# Tuning a nanobody against a bacterial 2Fe-2S ferredoxin-type protein

The starting design is a 124-residue nanobody that sits against an acidic helix and the following loop of a bacterial 2Fe-2S ferredoxin-type domain-containing protein. All structures here are computed models, so every binding outcome is a prediction rather than a measurement.

Target sequence: MAVLHVTDRDGRNHTLEGAEGWRVMEILRDHGVGVEGICGGACDCATCHVIVAPDWAGRLHPAREDELLKLDELPAIEATSRLSCQILWEEALDGLTLTLAEVN

Starting nanobody: EVQLVESGGGLVQPGGSLRLSCAASGFTSSFSYAIGWVRRAPGKGEELVARIRSLIGRTSYADSVKGRFTISADISKNTAYLQMNSLRVEDTAVYYCAKIIIRHSSGSYEVEYWGQGTLVTVSS

The two are predicted to dock like this:
């Protein structure tokens, strides 16, 4: 069973079972962990902003141009910021660790 | 609180070069944000000259300065720089370091914080 480790905006830790081929945003939403609203994976809302643990950041596909443009619009980011709607879950990501970013 | 302090302004001849610095301080790294340079000259309004978002490797420049100005950052010093080459009389302005929010779809920007400004005068 492949799992995602998430620290939510209240500082609470969650261990969530991933579903092959789902976006990380969808896994978070399915478990009710802090991702809401109208972001259907089109890189057009800030609620998908997550901070990926440094050990994991280099193991993800690089962010595409539309993701980078959306990250550039956010008021603040971290070196390993990503949009969770742009990360596709796969079994090899078992143990992926991330923190939900603050929403302004 | 975020504090932005500019330096490096002065008098320079046309064709000359000058490097502006913007030292950022506060509890949040300046490179979590977009940092830019906005200039104001009498009768000309304001113009966003250059902008950097180091953590995602994005920079942009006004058409009036492309090829002549280069924005960069030293994350370890929490400092952004504007290298201004081939300066022209029309570059004379007060240059402000600024924390900026960009809207790429509309091309607009919003300034959250202004520095105090540094005067650049390009004159024979």
């Amino acid at each position: 069973m492949a799992v995602l480790h998430v620290t939510d905006r209240d500082g609470r830790n969650h261990t969530l079972e991933g579903a092959e081929g789902w976006r990380v945003m969808e896994i978070l939403r399915d478990h009710g962990v802090g991702v809401e609203g109208i972001c259907g994976g089109a890189c057009d809302c800030a609620t998908c902003h997550v901070i990926v643990a440094p050990d994991w950041a280099g193991r993800l596909h690089p962010a595409r141009e539309d993701e980078l443009l959306k990250l550039d619009e956010l008021p603040a980011i971290e070196a390993t910021s990503r949009l969770s709607c742009q990360i596709l879950w796969e079994e090899a990501l078992d143990g992926l660790t991330l923190t939900l970013a603050e929403v302004n | 609180e975020v504090q932005l302090v500019e330096s490096g302004g002065g008098l320079v001849q046309p064709g000359g070069s000058l490097r502006l610095s913007c030292a950022a301080s506060g509890f949040t790294s300046s490179f979590s944000y977009a940092i830019g340079w906005v200039r104001r000259a009498p009768g000309k309004g304001e113009e966003l000259v250059a902008r950097i978002r180091s953590l995602i490797g994005r920079t942009s420049y006004a058409d009036s300065v492309k090829g002549r100005f280069t924005i960069s950052a030293d994350i370890s010093k929490n400092t952004a720089y504007l290298q201004m080459n081939s300066l022209r009389v029309e570059d004379t302005a007060v240059y402000y370091c600024a924390k900026i929010i960009i809207r790429h779809s509309s091309g607009s920007y919003e300034v959250e914080y202004w520095g105090q400004g540094t005067l650049v005068t390009v004159s024979s």

Numbering is sequential along each chain, with no antibody scheme applied. In CDR2, binder R51, R53 and R58 converge on target D72, while binder L55 and I56 flank target I77. CDR1 lies along the target loop, and CDR3 sets H104 against the helix.

## 1. S32T

Binder S32, in CDR1, shares a backbone-to-backbone hydrogen bond with target I77. The S32T variant is predicted to associate far less readily than the baseline, which is the starting design. It cannot be placed reliably; perhaps branched threonine fits this version of the binder poorly.

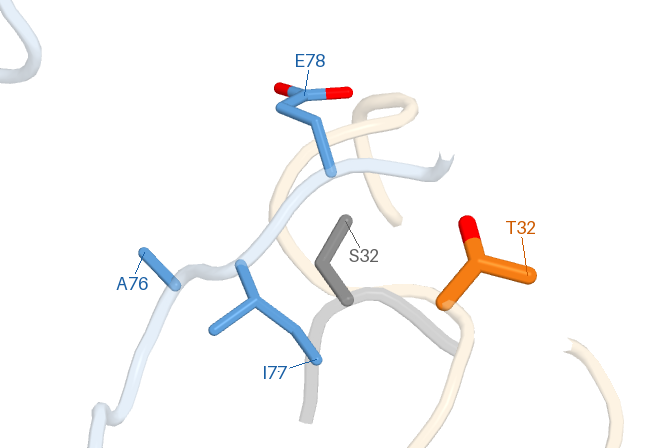
S32T near target A76, I77 and E78, with the old side chain gray, the new one orange and target residues blue. The close-ups each come from a single predicted structure, whose polar contacts are dashed; the text follows the consensus of the predictions, so the two can differ.

## 2. S32T, I56L, R103D

S32T now comes with swaps at binder I56, which contacts target L68, L71, D72 and I77, and binder R103, which grazes target E73. In a word, the prediction is worse, and by a lot. With no dependable pose, the blame cannot be divided.

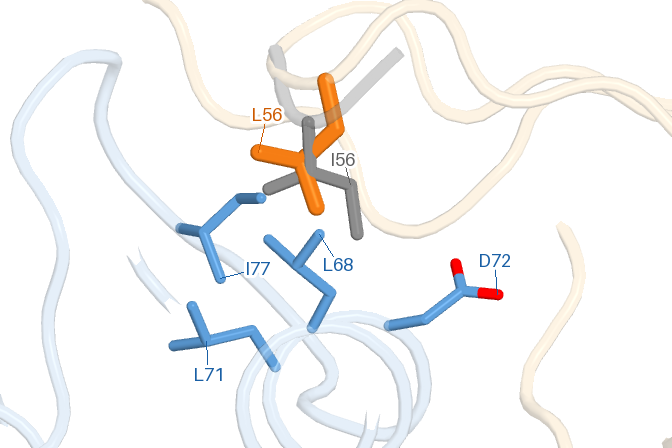
I56L laid onto the earlier pose, beside target L68, L71, D72 and I77.

## 3. L55F, R58I, I102L

Binder L55 rests on target I77 through A79, R58 forms salt bridges with target E65 and D72, and I102 brushes target E73. What follows from swapping all three is severe predicted impairment. The pose is uncertain, though losing a positive charge beside two acids plausibly contributes.

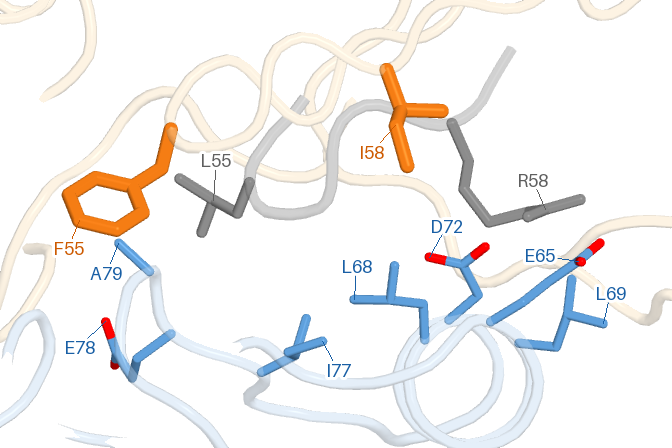
R58I and L55F near target E65, D72 and I77 through A79.

## 4. I101L

Binder I101, in CDR3, only skims target E73. When I101L enters the baseline, predicted binding declines. No reliable placement emerges, and that faint contact does not explain the loss.

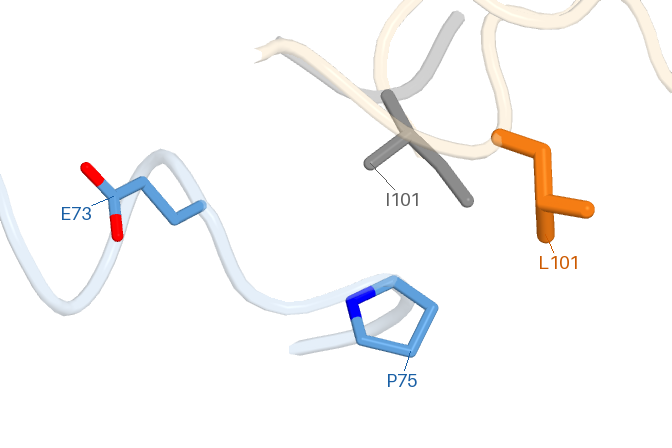
I101L with target E73 and P75.

## 5. S32P, Y33F, S105E

Binder S32 bonds to target I77, Y33 lies against target P75 and A76, and S105 grazes target E73. This variant is expected to associate far less readily than the baseline. Its pose is unresolved. Proline removes a backbone hydrogen-bond donor and glutamate brings negative charge toward an acid, so either could hurt.

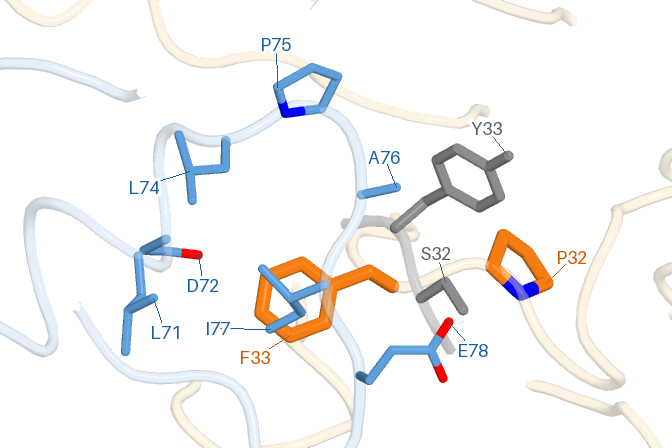
Y33F and S32P laid onto the earlier pose, near target P75, A76 and I77.

## 6. I56L

Binder I56 touches target L68, L71, D72 and I77. My one-word summary of the prediction for I56L alone is better. Leucine keeps all but target L68. Elsewhere, binder I101 gains target P75, and binder R58 leaves target L69. Moving the branch point outward probably suits this largely hydrophobic patch. This becomes the baseline.

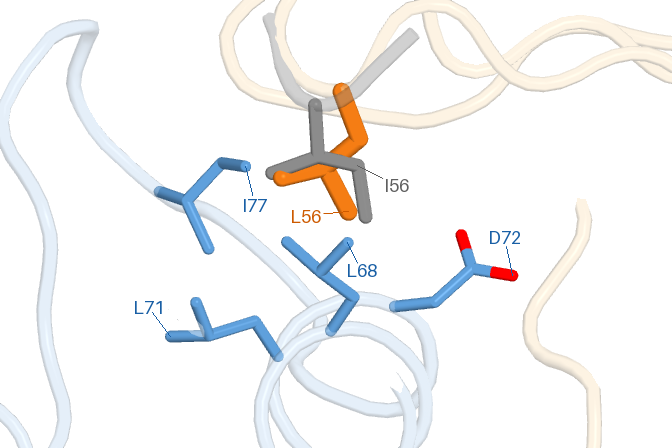
I56L among target L68, L71, D72 and I77.

## 7. E112A

Binder E112, in CDR3, has only marginal contact with target P75. Trimming it to alanine brings a large predicted impairment. The complex no longer models convincingly. Contacts do not explain this, though the glutamate may support CDR3's shape.

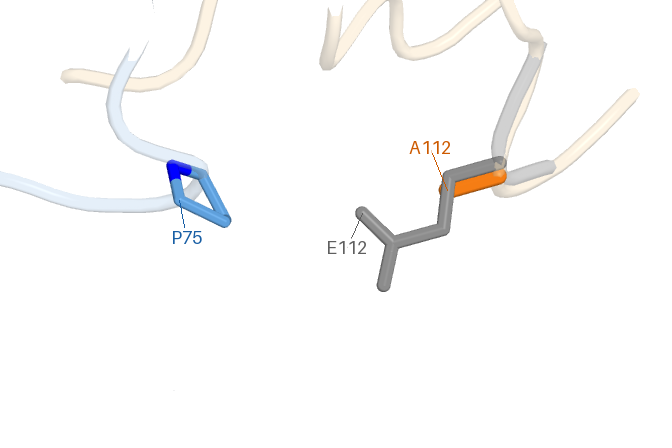
E112A laid onto the earlier pose, near target P75.

## 8. S32T, I101L, E112A

Binder S32 bonds to target I77, while binder I101 leans on target P75 and E112 skims it. When all three swaps enter the baseline, computed binding declines sharply. There is no trustworthy pose, and E112A, damaging alone, could be reason enough.

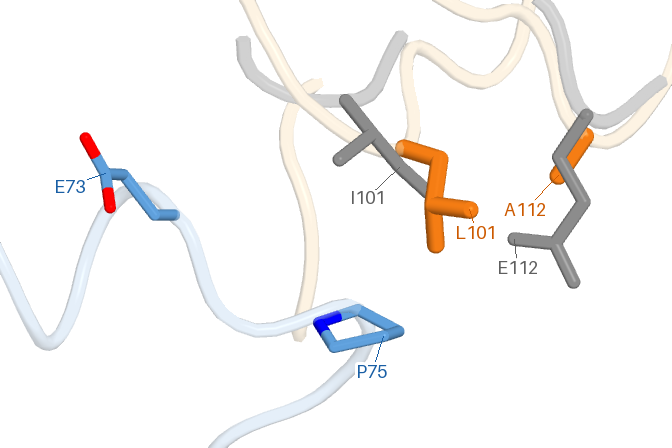
I101L and E112A laid onto the earlier pose, near target E73 and P75.

## 9. S32T, S54P, I101L

The swaps facing target I77 and P75 return, now with one at binder S54, a CDR2 residue without steady target contact. This variant is predicted to associate more readily than the baseline.

Binder T32 keeps the backbone bond and adds contact with target A76, L101 holds target P75, and P54 still makes no lasting contact. Since S32T and I101L each lost alone in the starting design, proline may shape CDR2 in a way that accommodates them, but nothing isolates its effect. All three carry forward.

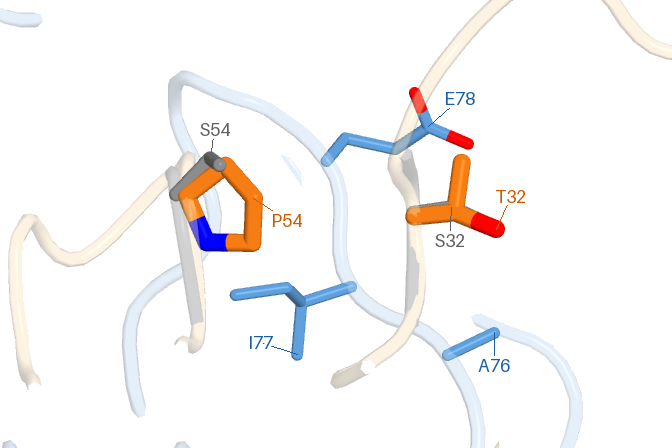
S32T and S54P, with target A76, I77 and E78.

## 10. R103P

Binder R103 just reaches target E73. Summed up briefly, R103P is predicted to be much worse. Proline makes no steady contact, binder H104 loses target L69 and its hydrogen bond to target D72, and binder T32 loses target A76. The arginine may help position its neighbor H104.

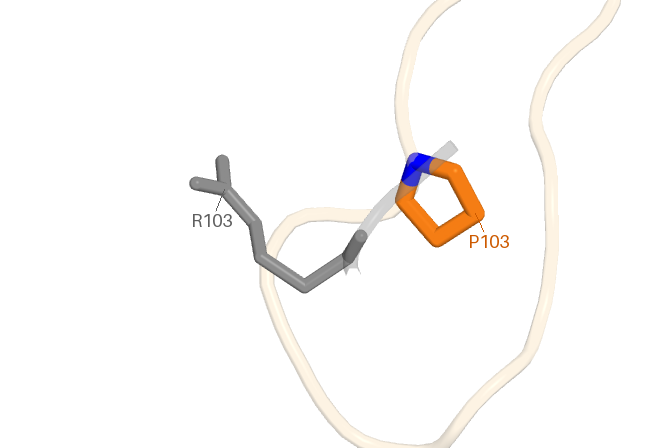
R103P, with the old binder laid onto the new pose and no target residue close enough to draw.

## 11. R53K, R58K, H104F

Binder R53 hydrogen-bonds to the backbone of target D72 and L74, R58 pairs with target E65, and H104 bonds to target D72 and E73. The modelled consequence of these swaps is heavy impairment.

The pose changes: binder K53 forms a salt bridge with target D72, K58 disengages, and F104 moves to target I77 through A79. Keeping the charges is apparently insufficient, perhaps because the replacements cannot rebuild the hydrogen-bond network.

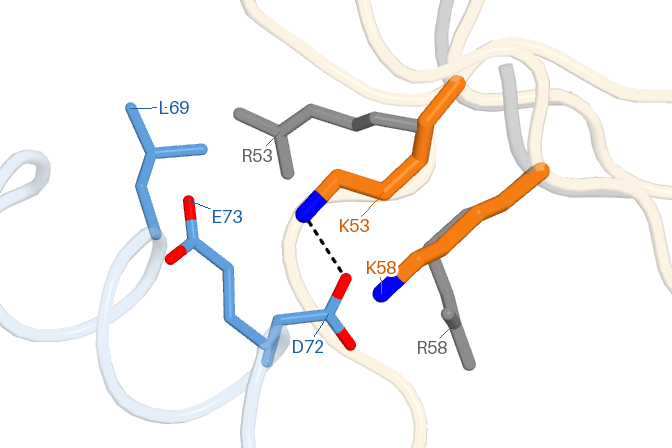
R53K and R58K near target L69, D72 and E73, with the old binder laid onto the new pose.

## 12. L56N, I102M, R103K

Binder L56 nestles against target L71, D72 and I77, while binder I102 and R103 lightly touch the helix. With these swaps, predicted binding falls steeply. N56 only grazes target I77, and M102 and K103 remain peripheral. Binder L55 loses target I77, and binder R51 loses its bond to target D72's backbone. A polar residue on the hydrophobic patch is a likely culprit, though it is not tested alone.

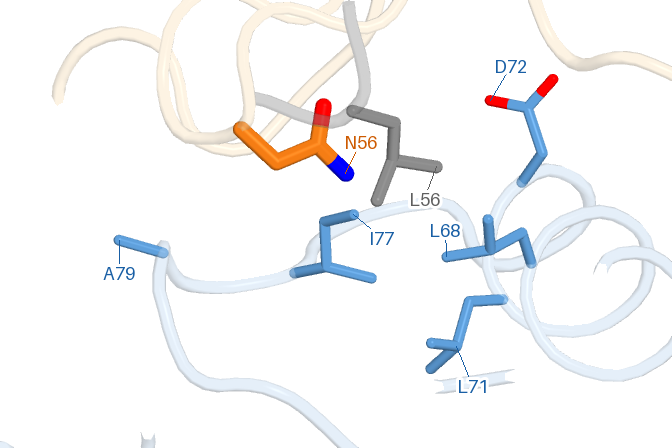
L56N among target L68, L71, D72, I77 and A79.

## 13. T32S, L56I, E110Y

Binder T32, on target A76 and I77, and L56, on the hydrophobic patch, both revert. Binder E110, which lacks steady contact, becomes tyrosine. The variant is expected to associate less readily than the baseline. S32 keeps both contacts and Y110 adds none, but I56 retains only target D72, consistent with the earlier preference for leucine.

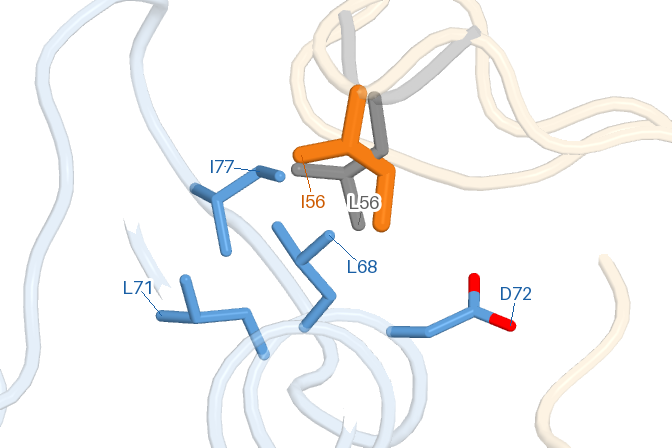
L56I beside target L68, L71, D72 and I77.

## 14. T32N, L101I, I102L

Binder T32 meets target A76 and I77, L101 rests on target P75, and I102 brushes target D72 and E73. The computed verdict, in a word, is worse. N32 keeps the backbone bond but loses target A76, I101 holds target P75, and L102 stays marginal. The lost packing may matter, but the effects cannot be separated.

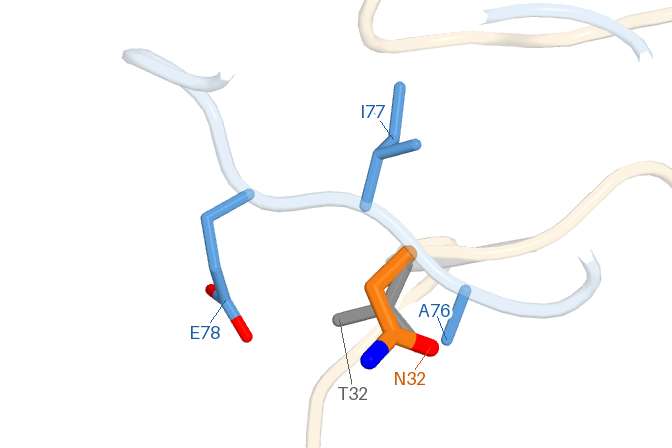
T32N with target A76, I77 and E78.

## 15. R53S, L56W, R58L

Binder R53, L56 and R58 all touch target D72, with R53 bonding to the target backbone and R58 to target E65. What follows from replacing them is major predicted impairment.

S53 hydrogen-bonds to target D72, L58 touches it, and W56 covers the hydrophobic patch. Both arginines' original bonds disappear, however, as does the backbone pairing of binder T32 with target I77. New contacts, including binder K99 to target P75, apparently cannot compensate.

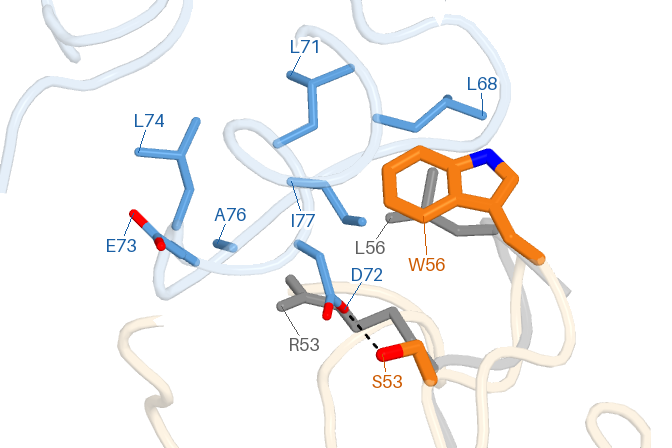
L56W and R53S near target L68, L71, D72, L74 and I77.

## 16. Y33N

In this baseline, binder Y33 only skims target P75. When Y33N is introduced, modelled binding declines drastically. No credible pose results. The contact seems too slight to explain this, so the ring may support the binder's own loops.

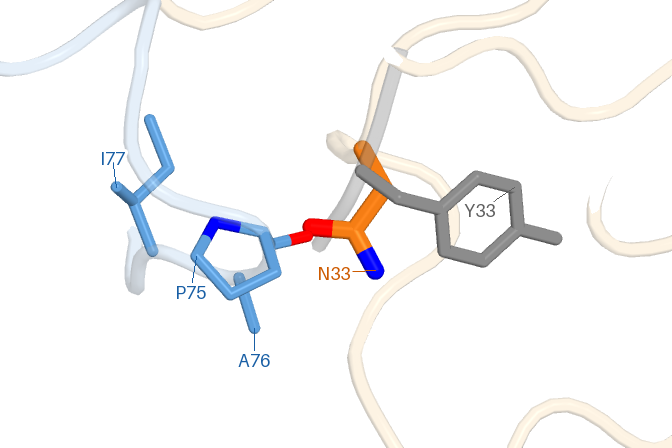
Y33N near target P75, A76 and I77.

## 17. H104K

Binder H104 lies against target L69, D72 and E73, hydrogen-bonding to both acidic residues. The lysine variant is predicted to associate less readily than the baseline. K104 merely touches target E73, and binder T32 loses target A76. The ring's shape and bonding seem more useful here than added charge.

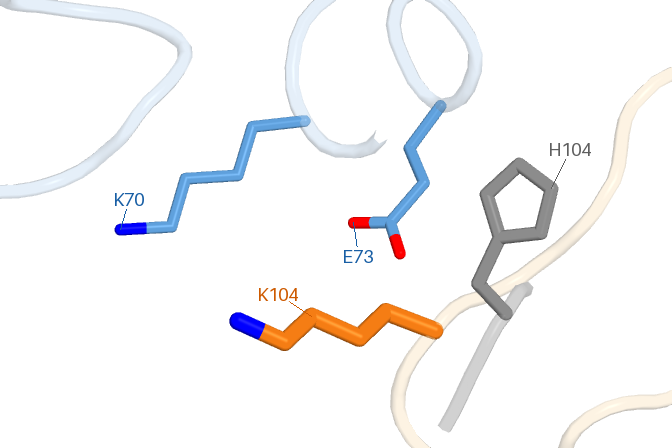
H104K near target K70 and E73, with the old binder laid onto the new pose.

## 18. R51E, R53G, L56I

Binder R51 forms a salt bridge with target D72, R53 grips the nearby backbone, and L56 covers the hydrophobic patch. In short, the prediction is far worse. The binder cannot be docked with confidence. Glutamate probably repels target D72, while glycine removes a hydrogen-bonding side chain.

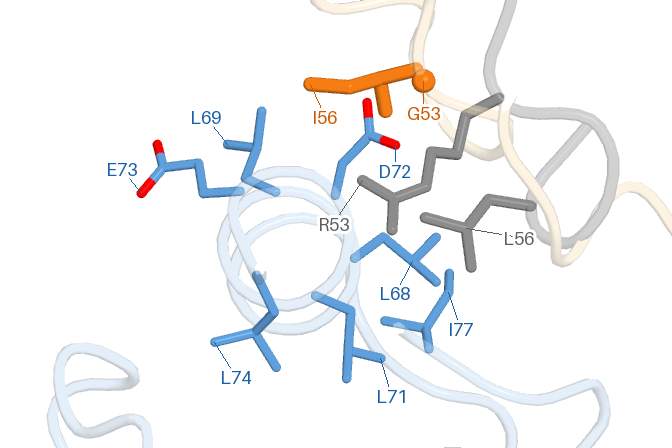
R53G and L56I near target L71, D72, L74 and I77.

## 19. R103S

Serine replaces binder R103, which grazes target E73. The expected result is strong impairment. S103 has no lasting contact, and binder H104 and T32 lose the same contacts as with proline, although binder R58 gains target L69. Two different replacements behaving alike suggests that losing arginine is itself the problem, perhaps through its charge or its support of CDR3.

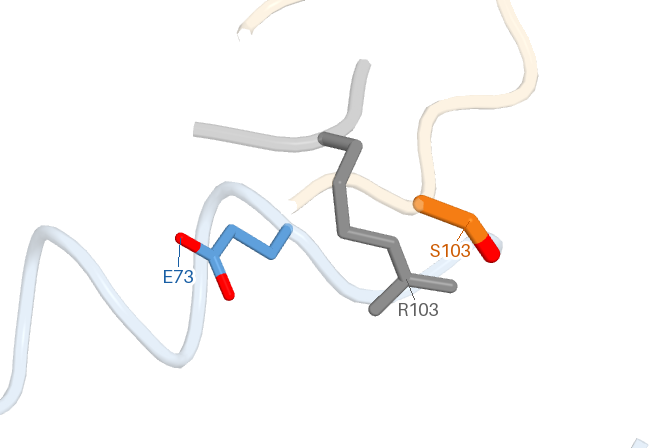
R103S near target E73, with the old binder laid onto the new pose.

## The best design and what the target wants

Variant 9 is the overall best. It carries S32T, S54P, I56L and I101L, has a confidently modelled interface, and is predicted to bind far better than the start.

Final nanobody: EVQLVESGGGLVQPGGSLRLSCAASGFTSSFTYAIGWVRRAPGKGEELVARIRPLLGRTSYADSVKGRFTISADISKNTAYLQMNSLRVEDTAVYYCAKILIRHSSGSYEVEYWGQGTLVTVSS

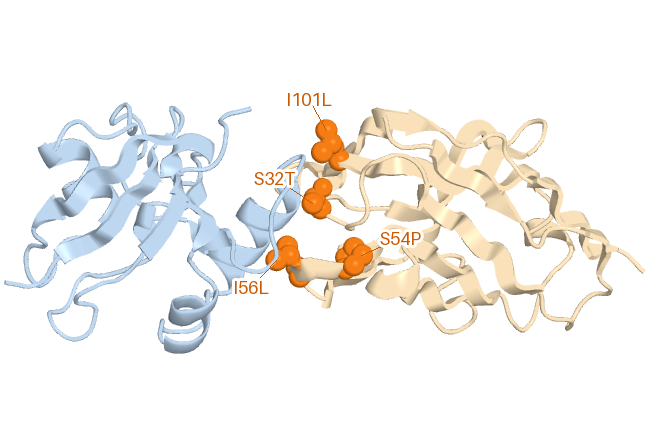
The final complex, with the target pale blue, the binder pale orange and side chains that differ from the start as orange spheres.

The predictions favor surrounding target D72 with binder R51, R53 and H104, while binder R58 pairs with target E65. Beside that polar core, they favor leucines: binder L56 on target L71 and I77, and binder L55 along the target loop. Binder T32, paired with target I77's backbone, and L101, on target P75, are favored only as a package with P54 on the L56 background.

The models argue against stripping the CDR2 arginines or making binder position 56 polar, though both lessons come from combined swaps, and against trading H104 for lysine. They also favor keeping binder Y33, R103 and E112, which hardly touch the target yet are very costly in every single swap tried.